The target is a bacterial DUF1697 domain-containing protein.

Target sequence: MESQIALLRGINVGGKNNLSMNELVGYFHEKGCHNVQTYIQSGNVVFEHDKTWGASEAAEIAQAIAASKGFSPHILILSAYDWLRVIDDNPFPTDDGKALHCFFLDSTPEQPNLARLDKLKTAAESYRLAGQVFYLFAPDGIGRSKLAAAVESALGIPVTARNFNTVQKLATMLHEA

Starting antibody Fv, numbered sequentially along each chain: VH: QVQLQQSGADLVRPGASVKLSCTASGFPLLIFKLHWVKQRPEQGLEWIGRILPLLRYIKYAPKFQDKATLTADTSSNTAYLQLSSLTSEDTAVYYCGRSLNNGSWGQGTTLTVSS VL: DIVMTQSQKLMSTSVGDRVSITCKASQIIYDSLAWYQQKPGQSPKPLIYLADHRYTGVPDRFTGSGSGTDFTLTINNVQSDDLADYFCLQLLSSPKTFGAGTKLELK

Predicted starting complex, target first:
């Protein structure tokens, strides 16, 4: 049994792609997952399975959702070990977990446009690309941040963003499972 | 309010071991990295290591790998620094700190190793 | 190990002066640099994080600047209460390493 995390993107946004957390748990159970727990409506799932899941297992969940709900969310799977590395490799303050956002990358960017990101960041903002995680320190929030809005296009790959409070909460859920 | 309360001063003999404590209030120790730092009067500050109690993920500075042992008891929200085979070089003030970026440190524990 | 060099061990100044304390990293650490103040008999107190962000309650006469390898702590309008040791600390990689410190004293 390996504890793992799934991050969904593009559910329950603006009245579109509605997916209840009970429905989401059901899809994971039908694929043989155990101790499935969710956290908040953006679709954060902690689960156990005999096998380490990856892109093919994520695609199977997305296909099942598409077949029954009519939309296919993006799903990224991380192991418990990978999640610990995200926390340990964080170079930024965590006193206010809403000031820190992790952008989880589907792959390693080949030609990231960091010069563009440097032009867009404010004096208060800072960022670090570390492996497949882009850390953004934004003490004034990301809602009006030009830097945050440009991360995906500048890196040229899909990203899934979570604030650090969510990252830490999922870590405690892994520990409690 | 975030606080780190350290154990009181200690006087120990060479060759002994000691266990220093750091109790956190205002935050759960489980999910934060806790750092330990040594300060000698004329030698400055040295990072000993840190612990992330969540999965007992510990890292030591190489020079302390055989000297120090970091542990935590999350039920009492307390971290520990154990120092073994004490010598006069271990005479120092020892601090714990949450985020060394912008967090407060504990008040320090003075350890004196003397025969 | 990343070596942090504070070339000035001791600086003498007068109240009202402007003082600049330097810190140089042996390799690029981006903005992963903190400044601490320590008075005799006290624990280090945070001043600056991420090279140029003030810790809560730190007066705005304390300014951090720099990135990469070269960093500066500037104290404008020095007060007698500012007499202390000042340390830089890199937080990019383990082991975390400190500068040797700069002592600020009155003439």
């Amino acid at each position: 049994m390996e504890s793992q995390i799934a991050l969904l993107r593009g559910i329950n946004v603006g009245g579109k792609n509605n997916l209840s957390m009970n429905e989401l748990v059901g899809y994971f159970h039908e694929k043989g997952c155990h101790n499935v727990q969710t956290y908040i409506q953006s679709g954060n799932v902690v689960f156990e399975h005999d096998k380490t899941w990856g892109a093919s297992e994520a695609a199977e969940i997305a296909q099942a959702i598409a077949a029954s709900k009519g939309f296919s969310p993006h799903i990224l799977i991380l192991s418990a070990y990978d999640w610990l590395r995200v926390i340990d490799d964080n170079p930024f303050p965590t006193d206010d977990g809403k000031a820190l956002h992790c952008f989880f990358l589907d792959s390693t960017p080949e030609q990231p446009n960091l010069a563009r990101l440097d032009k867009l960041k404010t004096a208060a903002e800072s960022y670090r690309l570390a492996g497949q995680v882009f850390y953004l320190f934004a003490p004034d929030g990301i809602g009006r941040s030009k830097l945050a809005a440009a991360v995906e296009s500048a890196l040229g790959i899909p990203v899934t963003a979570r604030n650090f409070n969510t990252v830490q909460k999922l870590a405690t859920m892994l520990h409690e499972a | 309010q975030v606080q780190l309360q350290q154990s009181g001063a200690d006087l120990v003999r060479p060759g002994a071991s000691v266990k220093l404590s750091c109790t956190a209030s205002g935050f759960p120790l489980l999910i934060f990295k806790l750092h330990w730092v040594k300060q000698r009067p004329e030698q400055g500050l040295e990072w000993i290591g840190r612990i992330l109690p969540l999965l007992r993920y510990i890292k030591y500075a190489p020079k302390f790998q055989d000297k120090a042992t970091l542990t935590a008891d999350t039920s009492s929200n307390t971290a520990y620094l154990q120092l073994s085979s004490l010598t006069s070089e271990d005479t120092a003030v020892y601090y714990c700190g949450r985020s060394l970026n912008n967090g407060s440190w504990g008040q320090g524990t003075t350890l004196t190793v003397s025969s | 190990d990343i070596v942090m060099t504070q070339s000035q061990k001791l600086m003498s100044t007068s109240v009202g002066d402007r003082v600049s304390i330097t810190c140089k990293a042996s390799q690029i650490i981006y903005d992963s640099l903190a400044w601490y103040q320590q008075k005799p008999g006290q624990s280090p107190k945070p001043l600056i994080y991420l090279a140029d962000h003030r810790y809560t309650g730190v007066p705005d006469r304390f300014t951090g600047s720099g990135s990469g390898t070269d960093f500066t702590l500037t104290i404008n309008n020095v007060q007698s209460d500012d007499l202390a040791d000042y340390f830089c600390l890199q937080l990019l990689s383990s082991p975390k390493t400190f500068g040797a410190g700069t002592k600020l004293e009155l003439k």

Everything said here about structures and binding comes from computational prediction, not measurement.

Is the heavy-chain L54V + light-chain S32F variant predicted to be a weaker or stronger partner for the target?

Much stronger, it appears. In CDR-H2, Val54 keeps leucine's contact with the target's His175 and trades Ala171 for Leu84. In CDR-L1, Ser32 only hydrogen-bonds to the target's Arg128, whereas Phe32 rests against Pro91, Phe92 and Arg128, plausibly burying more nonpolar surface.

Elsewhere, heavy-chain Leu52 settles against the target's Ile87 and Asp88, and heavy-chain Lys33 bonds to the Asn90 backbone. Heavy-chain Asn102 loses its hydrogen bond to Asp95, and light-chain Asp31 its salt bridge to Arg128. Neither substitution can be credited alone, and both enter the parent sequence for the next round.

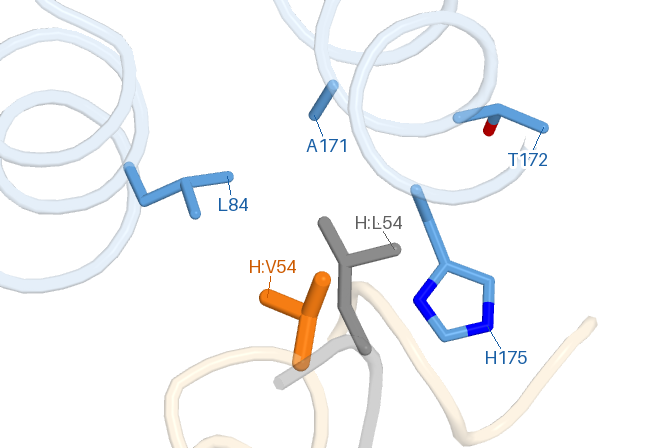
Heavy-chain L54V, with the old side chain in gray, the new in orange, and target Leu84, Ala171, Thr172 and His175 in blue. Here and below, any dashes link polar atoms that lie close in one sampled model; only those that persist from model to model count as bonds in the text.

Does light-chain H53N + L92Y strengthen or weaken the modelled complex?

It weakens it greatly, so the parent sequence stays. His53 in CDR-L2 lies against the target's Ala124 and hydrogen-bonds to its backbone, while Leu92 in CDR-L3 only grazes Arg128. Asparagine may be a poor substitute for the ring, or tyrosine too bulky, but the variant has no reliable pose to check.

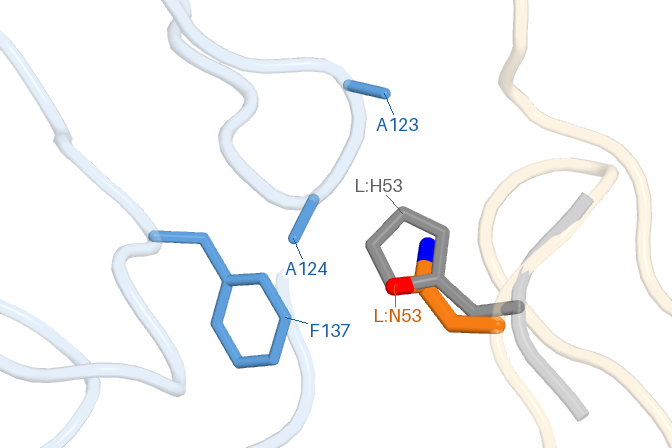
Light-chain H53N beside target Ala123, Ala124 and Phe137.

Is heavy-chain L30V + light-chain L92M a stronger or weaker predicted binder than the parent sequence?

Far weaker, and the pair is dropped. Val30 in CDR-H1 still touches the target's His175, flexible Met92 makes fuller contact with Arg128 than leucine does, and heavy-chain Ile31 gains Thr172. These contacts do not explain the decline.

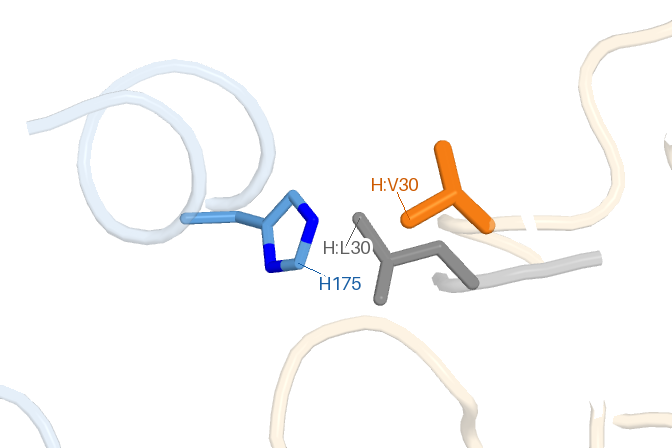
Heavy-chain L30V beside target His175.

True or false: heavy-chain L30V + light-chain L92I strengthens predicted binding.

False; it gets much weaker, and neither is kept. Val30 again meets the target's His175, Ile92 only brushes Arg128, and heavy-chain Leu52 loses Ile87. The shared L30V suggests that leucine's longer reach matters, although light-chain Leu92 also changes in both rounds and could be responsible.

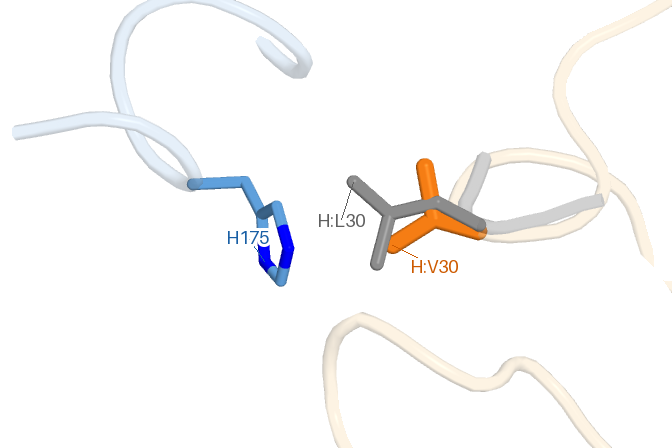
Heavy-chain L30V and the target's His175.

Is heavy-chain N102S + light-chain Y30I expected to bind more tightly than the parent sequence?

Yes, more tightly, and both are carried forward. Heavy-chain position 102 in CDR-H3 skims the target's Asp95 before and after, as light-chain position 30 in CDR-L1 does Arg128. Smaller side chains may sit more easily at these margins, but the contacts show no cause for the gain.

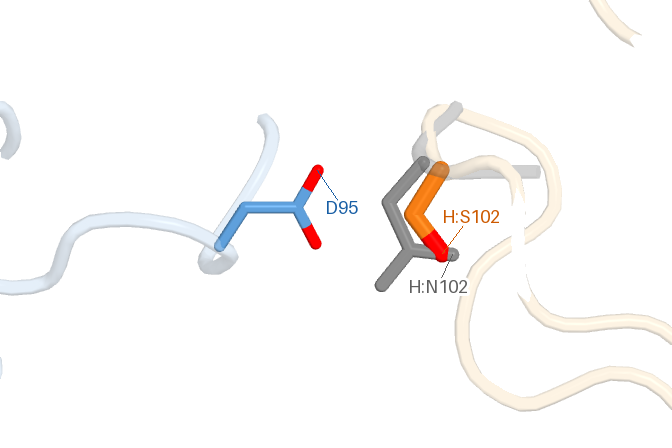
Heavy-chain N102S near target Asp95.

Does heavy-chain I31M + light-chain L50I make a weaker or stronger partner in the prediction?

A much weaker one, leaving the parent sequence unchanged. Ile31 in CDR-H1 contacts the target's Gln168 and Ala171 and hydrogen-bonds to Gln168 through its backbone. Leu50 in CDR-L2 nestles against Phe92 and Phe137. The variant cannot be placed with confidence. Both replacements remain hydrophobic, so shape may matter at one or both sites.

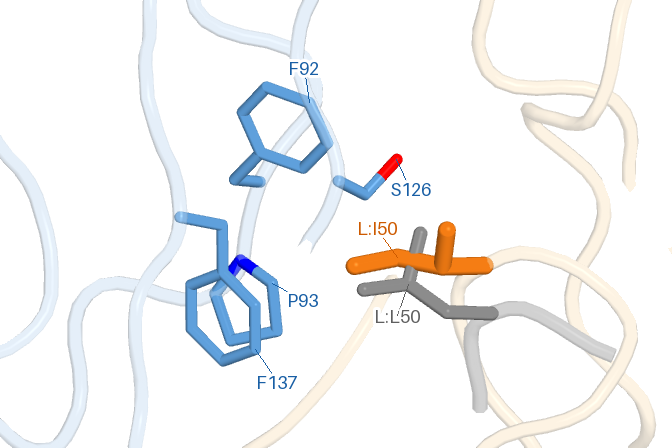
Light-chain L50I among target Phe92, Pro93, Ser126 and Phe137.

Does heavy-chain R50E + L55S strengthen or weaken the computed complex?

It strengthens it, and both join the parent sequence. In CDR-H2, Arg50's salt bridge to the target's Asp88 disappears, and Glu50 makes no lasting contact. Leu55 lies against Tyr81, Leu84 and Asp88; Ser55 gives up Tyr81, keeps Leu84 and hydrogen-bonds to Asp88. Heavy-chain Val54 gains Ala171, while heavy-chain Lys33 loses its bond to Asn90.

A hydroxyl probably suits the carboxylate better than leucine does, and may make up for the salt bridge, though the two effects cannot be separated.

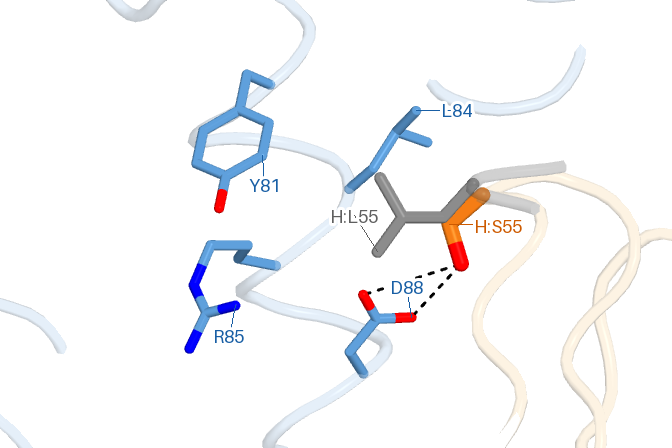
Heavy-chain L55S beside target Tyr81, Leu84, Arg85 and Asp88.

Is heavy-chain L52I + light-chain H53M predicted to bind more strongly or more weakly than the parent sequence?

Far more weakly, so both are set aside. Ile52 in CDR-H2 retains leucine's contacts with the target's Ile87 and Asp88. Met53 touches Ala124 and adds Phe137, but cannot make histidine's hydrogen bond to the Ala124 backbone. That loss may matter, as may isoleucine's different branching.

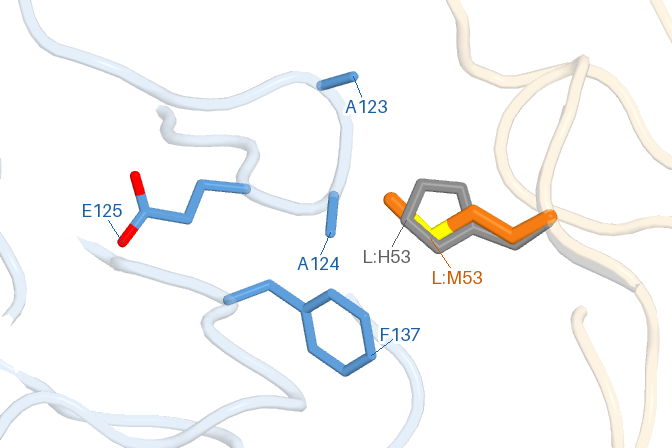
Light-chain H53M near target Ala123, Ala124, Glu125 and Phe137.

True or false: heavy-chain L30R + V54I improves modelled binding.

False; it becomes much weaker, and the parent sequence stands. Arg30 leaves the target's His175 to lie against Thr172, bond to its backbone and form a salt bridge with Glu176. Ile54 keeps Leu84 and Ala171 but also loses His175. The new polar links, probably exposed to water, seem a poor exchange for covering that ring.

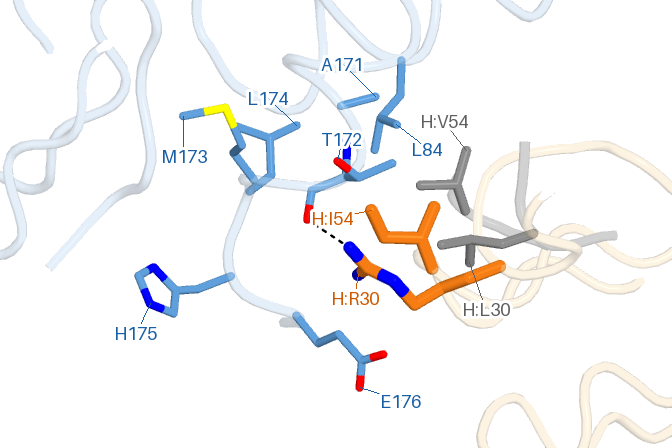
Heavy-chain V54I and L30R with target Leu84, Ala171, Thr172, His175 and Glu176.

Does heavy-chain R98Y + S99T give tighter predicted binding than the parent sequence?

No; it is far weaker, and neither is retained. In CDR-H3, Arg98 forms a salt bridge with the target's Asp95, while Ser99 hardly reaches Pro93. No dependable pose emerges. Losing the positive charge is a likely cause, though threonine could also disturb the loop.

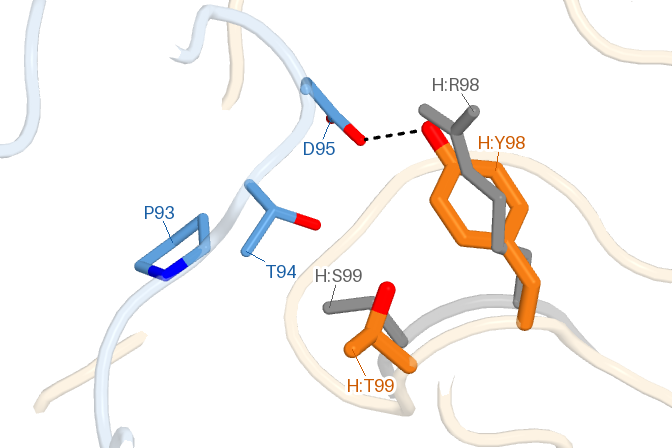
Heavy-chain R98Y and S99T beside target Pro93, Thr94 and Asp95.

Is the heavy-chain F32Q + L34V variant expected to be a weaker or stronger partner?

Weaker, it appears, and it is not adopted. In CDR-H1, Phe32's packing against the target's Thr94 gives way to a hydrogen bond from Gln32. Neither leucine nor valine at 34 steadily touches the target. The bond may be worth less than the ring, or the smaller valine may support the loop less well.

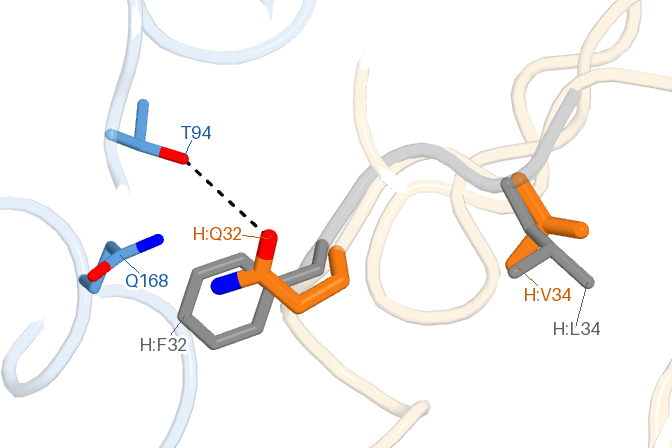
Heavy-chain F32Q and L34V with target Thr94 and Gln168.

Does heavy-chain S102T + light-chain F32V strengthen or weaken the predicted complex?

It weakens it sharply, and both are discarded. Thr102 gains contact with the target's Pro93 and a hydrogen bond to Asp95. Val32, however, only grazes Pro91, where phenylalanine spans Pro91, Phe92 and Arg128. Uncovering that patch probably costs more than threonine adds.

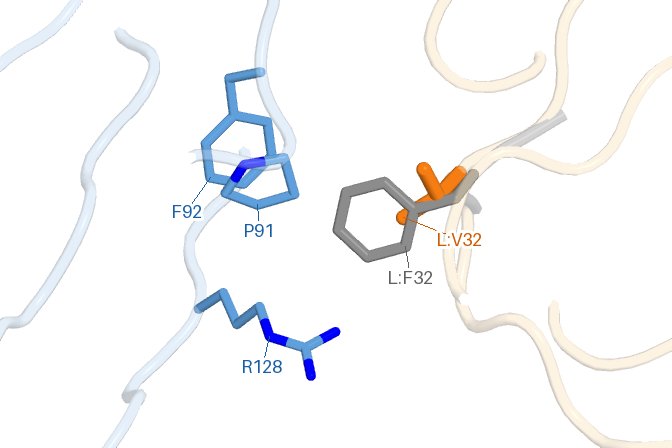
Light-chain F32V facing target Pro91, Phe92 and Arg128.

Is heavy-chain L52I + light-chain F32N a stronger or weaker modelled binder than the parent sequence?

Much weaker, so nothing changes. The parent's Leu52 contacts the target's Ile87 and Asp88, and its light-chain Phe32 covers Pro91, Phe92 and Arg128; the variant's placement is uncertain. Small, polar asparagine seems ill suited to replace the ring, in keeping with the valine round, but L52I also appears in an earlier decline.

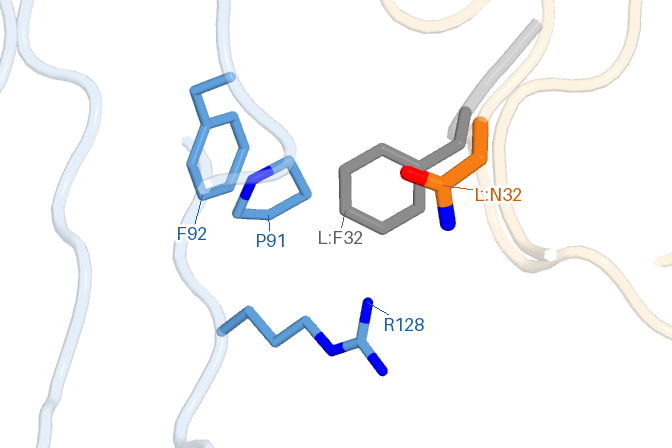
Light-chain F32N, laid onto the earlier design's pose, with target Pro91, Phe92 and Arg128.

True or false: heavy-chain K33N + S55R strengthens computed binding.

False; it is far weaker, and the pair is left out. Lys33 in CDR-H1 lies along the target's Asp88 and bonds to its backbone, while Ser55 bonds to Asp88 and touches Leu84. The variant yields no trustworthy pose. Asparagine may be too short to replace lysine, and arginine too large for serine's place despite its complementary charge.

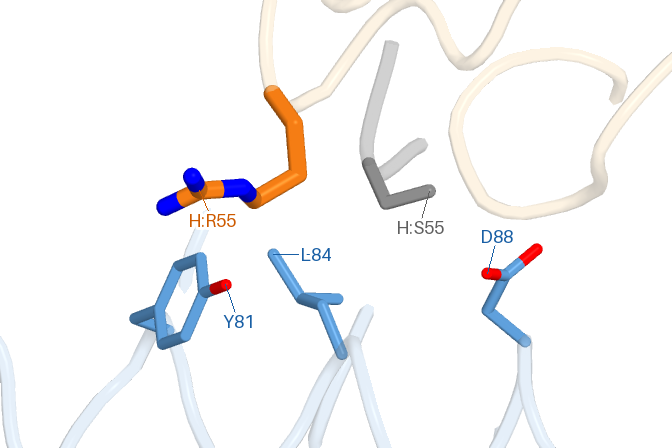
Heavy-chain S55R beside target Tyr81, Leu84 and Asp88.

Which design comes out best overall?

The one carrying heavy-chain R50E + L54V + L55S + N102S and light-chain Y30I + S32F. It has a confidently modelled interface and is predicted to bind far better than the start.

Its sequence: VH: QVQLQQSGADLVRPGASVKLSCTASGFPLLIFKLHWVKQRPEQGLEWIGEILPVSRYIKYAPKFQDKATLTADTSSNTAYLQLSSLTSEDTAVYYCGRSLNSGSWGQGTTLTVSS VL: DIVMTQSQKLMSTSVGDRVSITCKASQIIIDFLAWYQQKPGQSPKPLIYLADHRYTGVPDRFTGSGSGTDFTLTINNVQSDDLADYFCLQLLSSPKTFGAGTKLELK

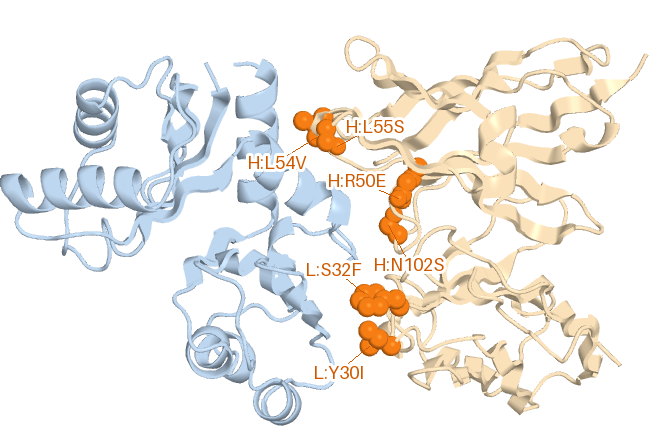
The whole final complex, with the target pale blue, the binder pale orange and side chains that differ from the start as orange spheres.

What does this target want from a binder?

With the caution that every substitution is tried in a pair, the predictions favor well-fitted nonpolar side chains supported by a few polar anchors. On the target's helices, they favor heavy-chain Leu30 and compact Val54 over His175, Ile31 at Gln168, and Leu52 against Ile87. Around Asp88, they favor heavy-chain Lys33 and a small hydrogen-bonding Ser55, with no need for the Arg50 salt bridge.

Along the target's loop, they favor an aromatic light-chain Phe32 across Pro91, Phe92 and the neighboring strand's Arg128, heavy-chain Phe32 on Thr94, and positively charged heavy-chain Arg98 facing Asp95. Light-chain Tyr49 and Leu50 cover Phe137, and light-chain His53 bonds to the Ala124 backbone.

The predictions argue against shrinking either Phe32, uncovering His175, or removing the anchors at heavy-chain 33 and 98 and light-chain 53. Even swaps between similar hydrophobic residues call for care, and an added hydrogen bond or salt bridge does not appear to make up for lost packing at these central sites.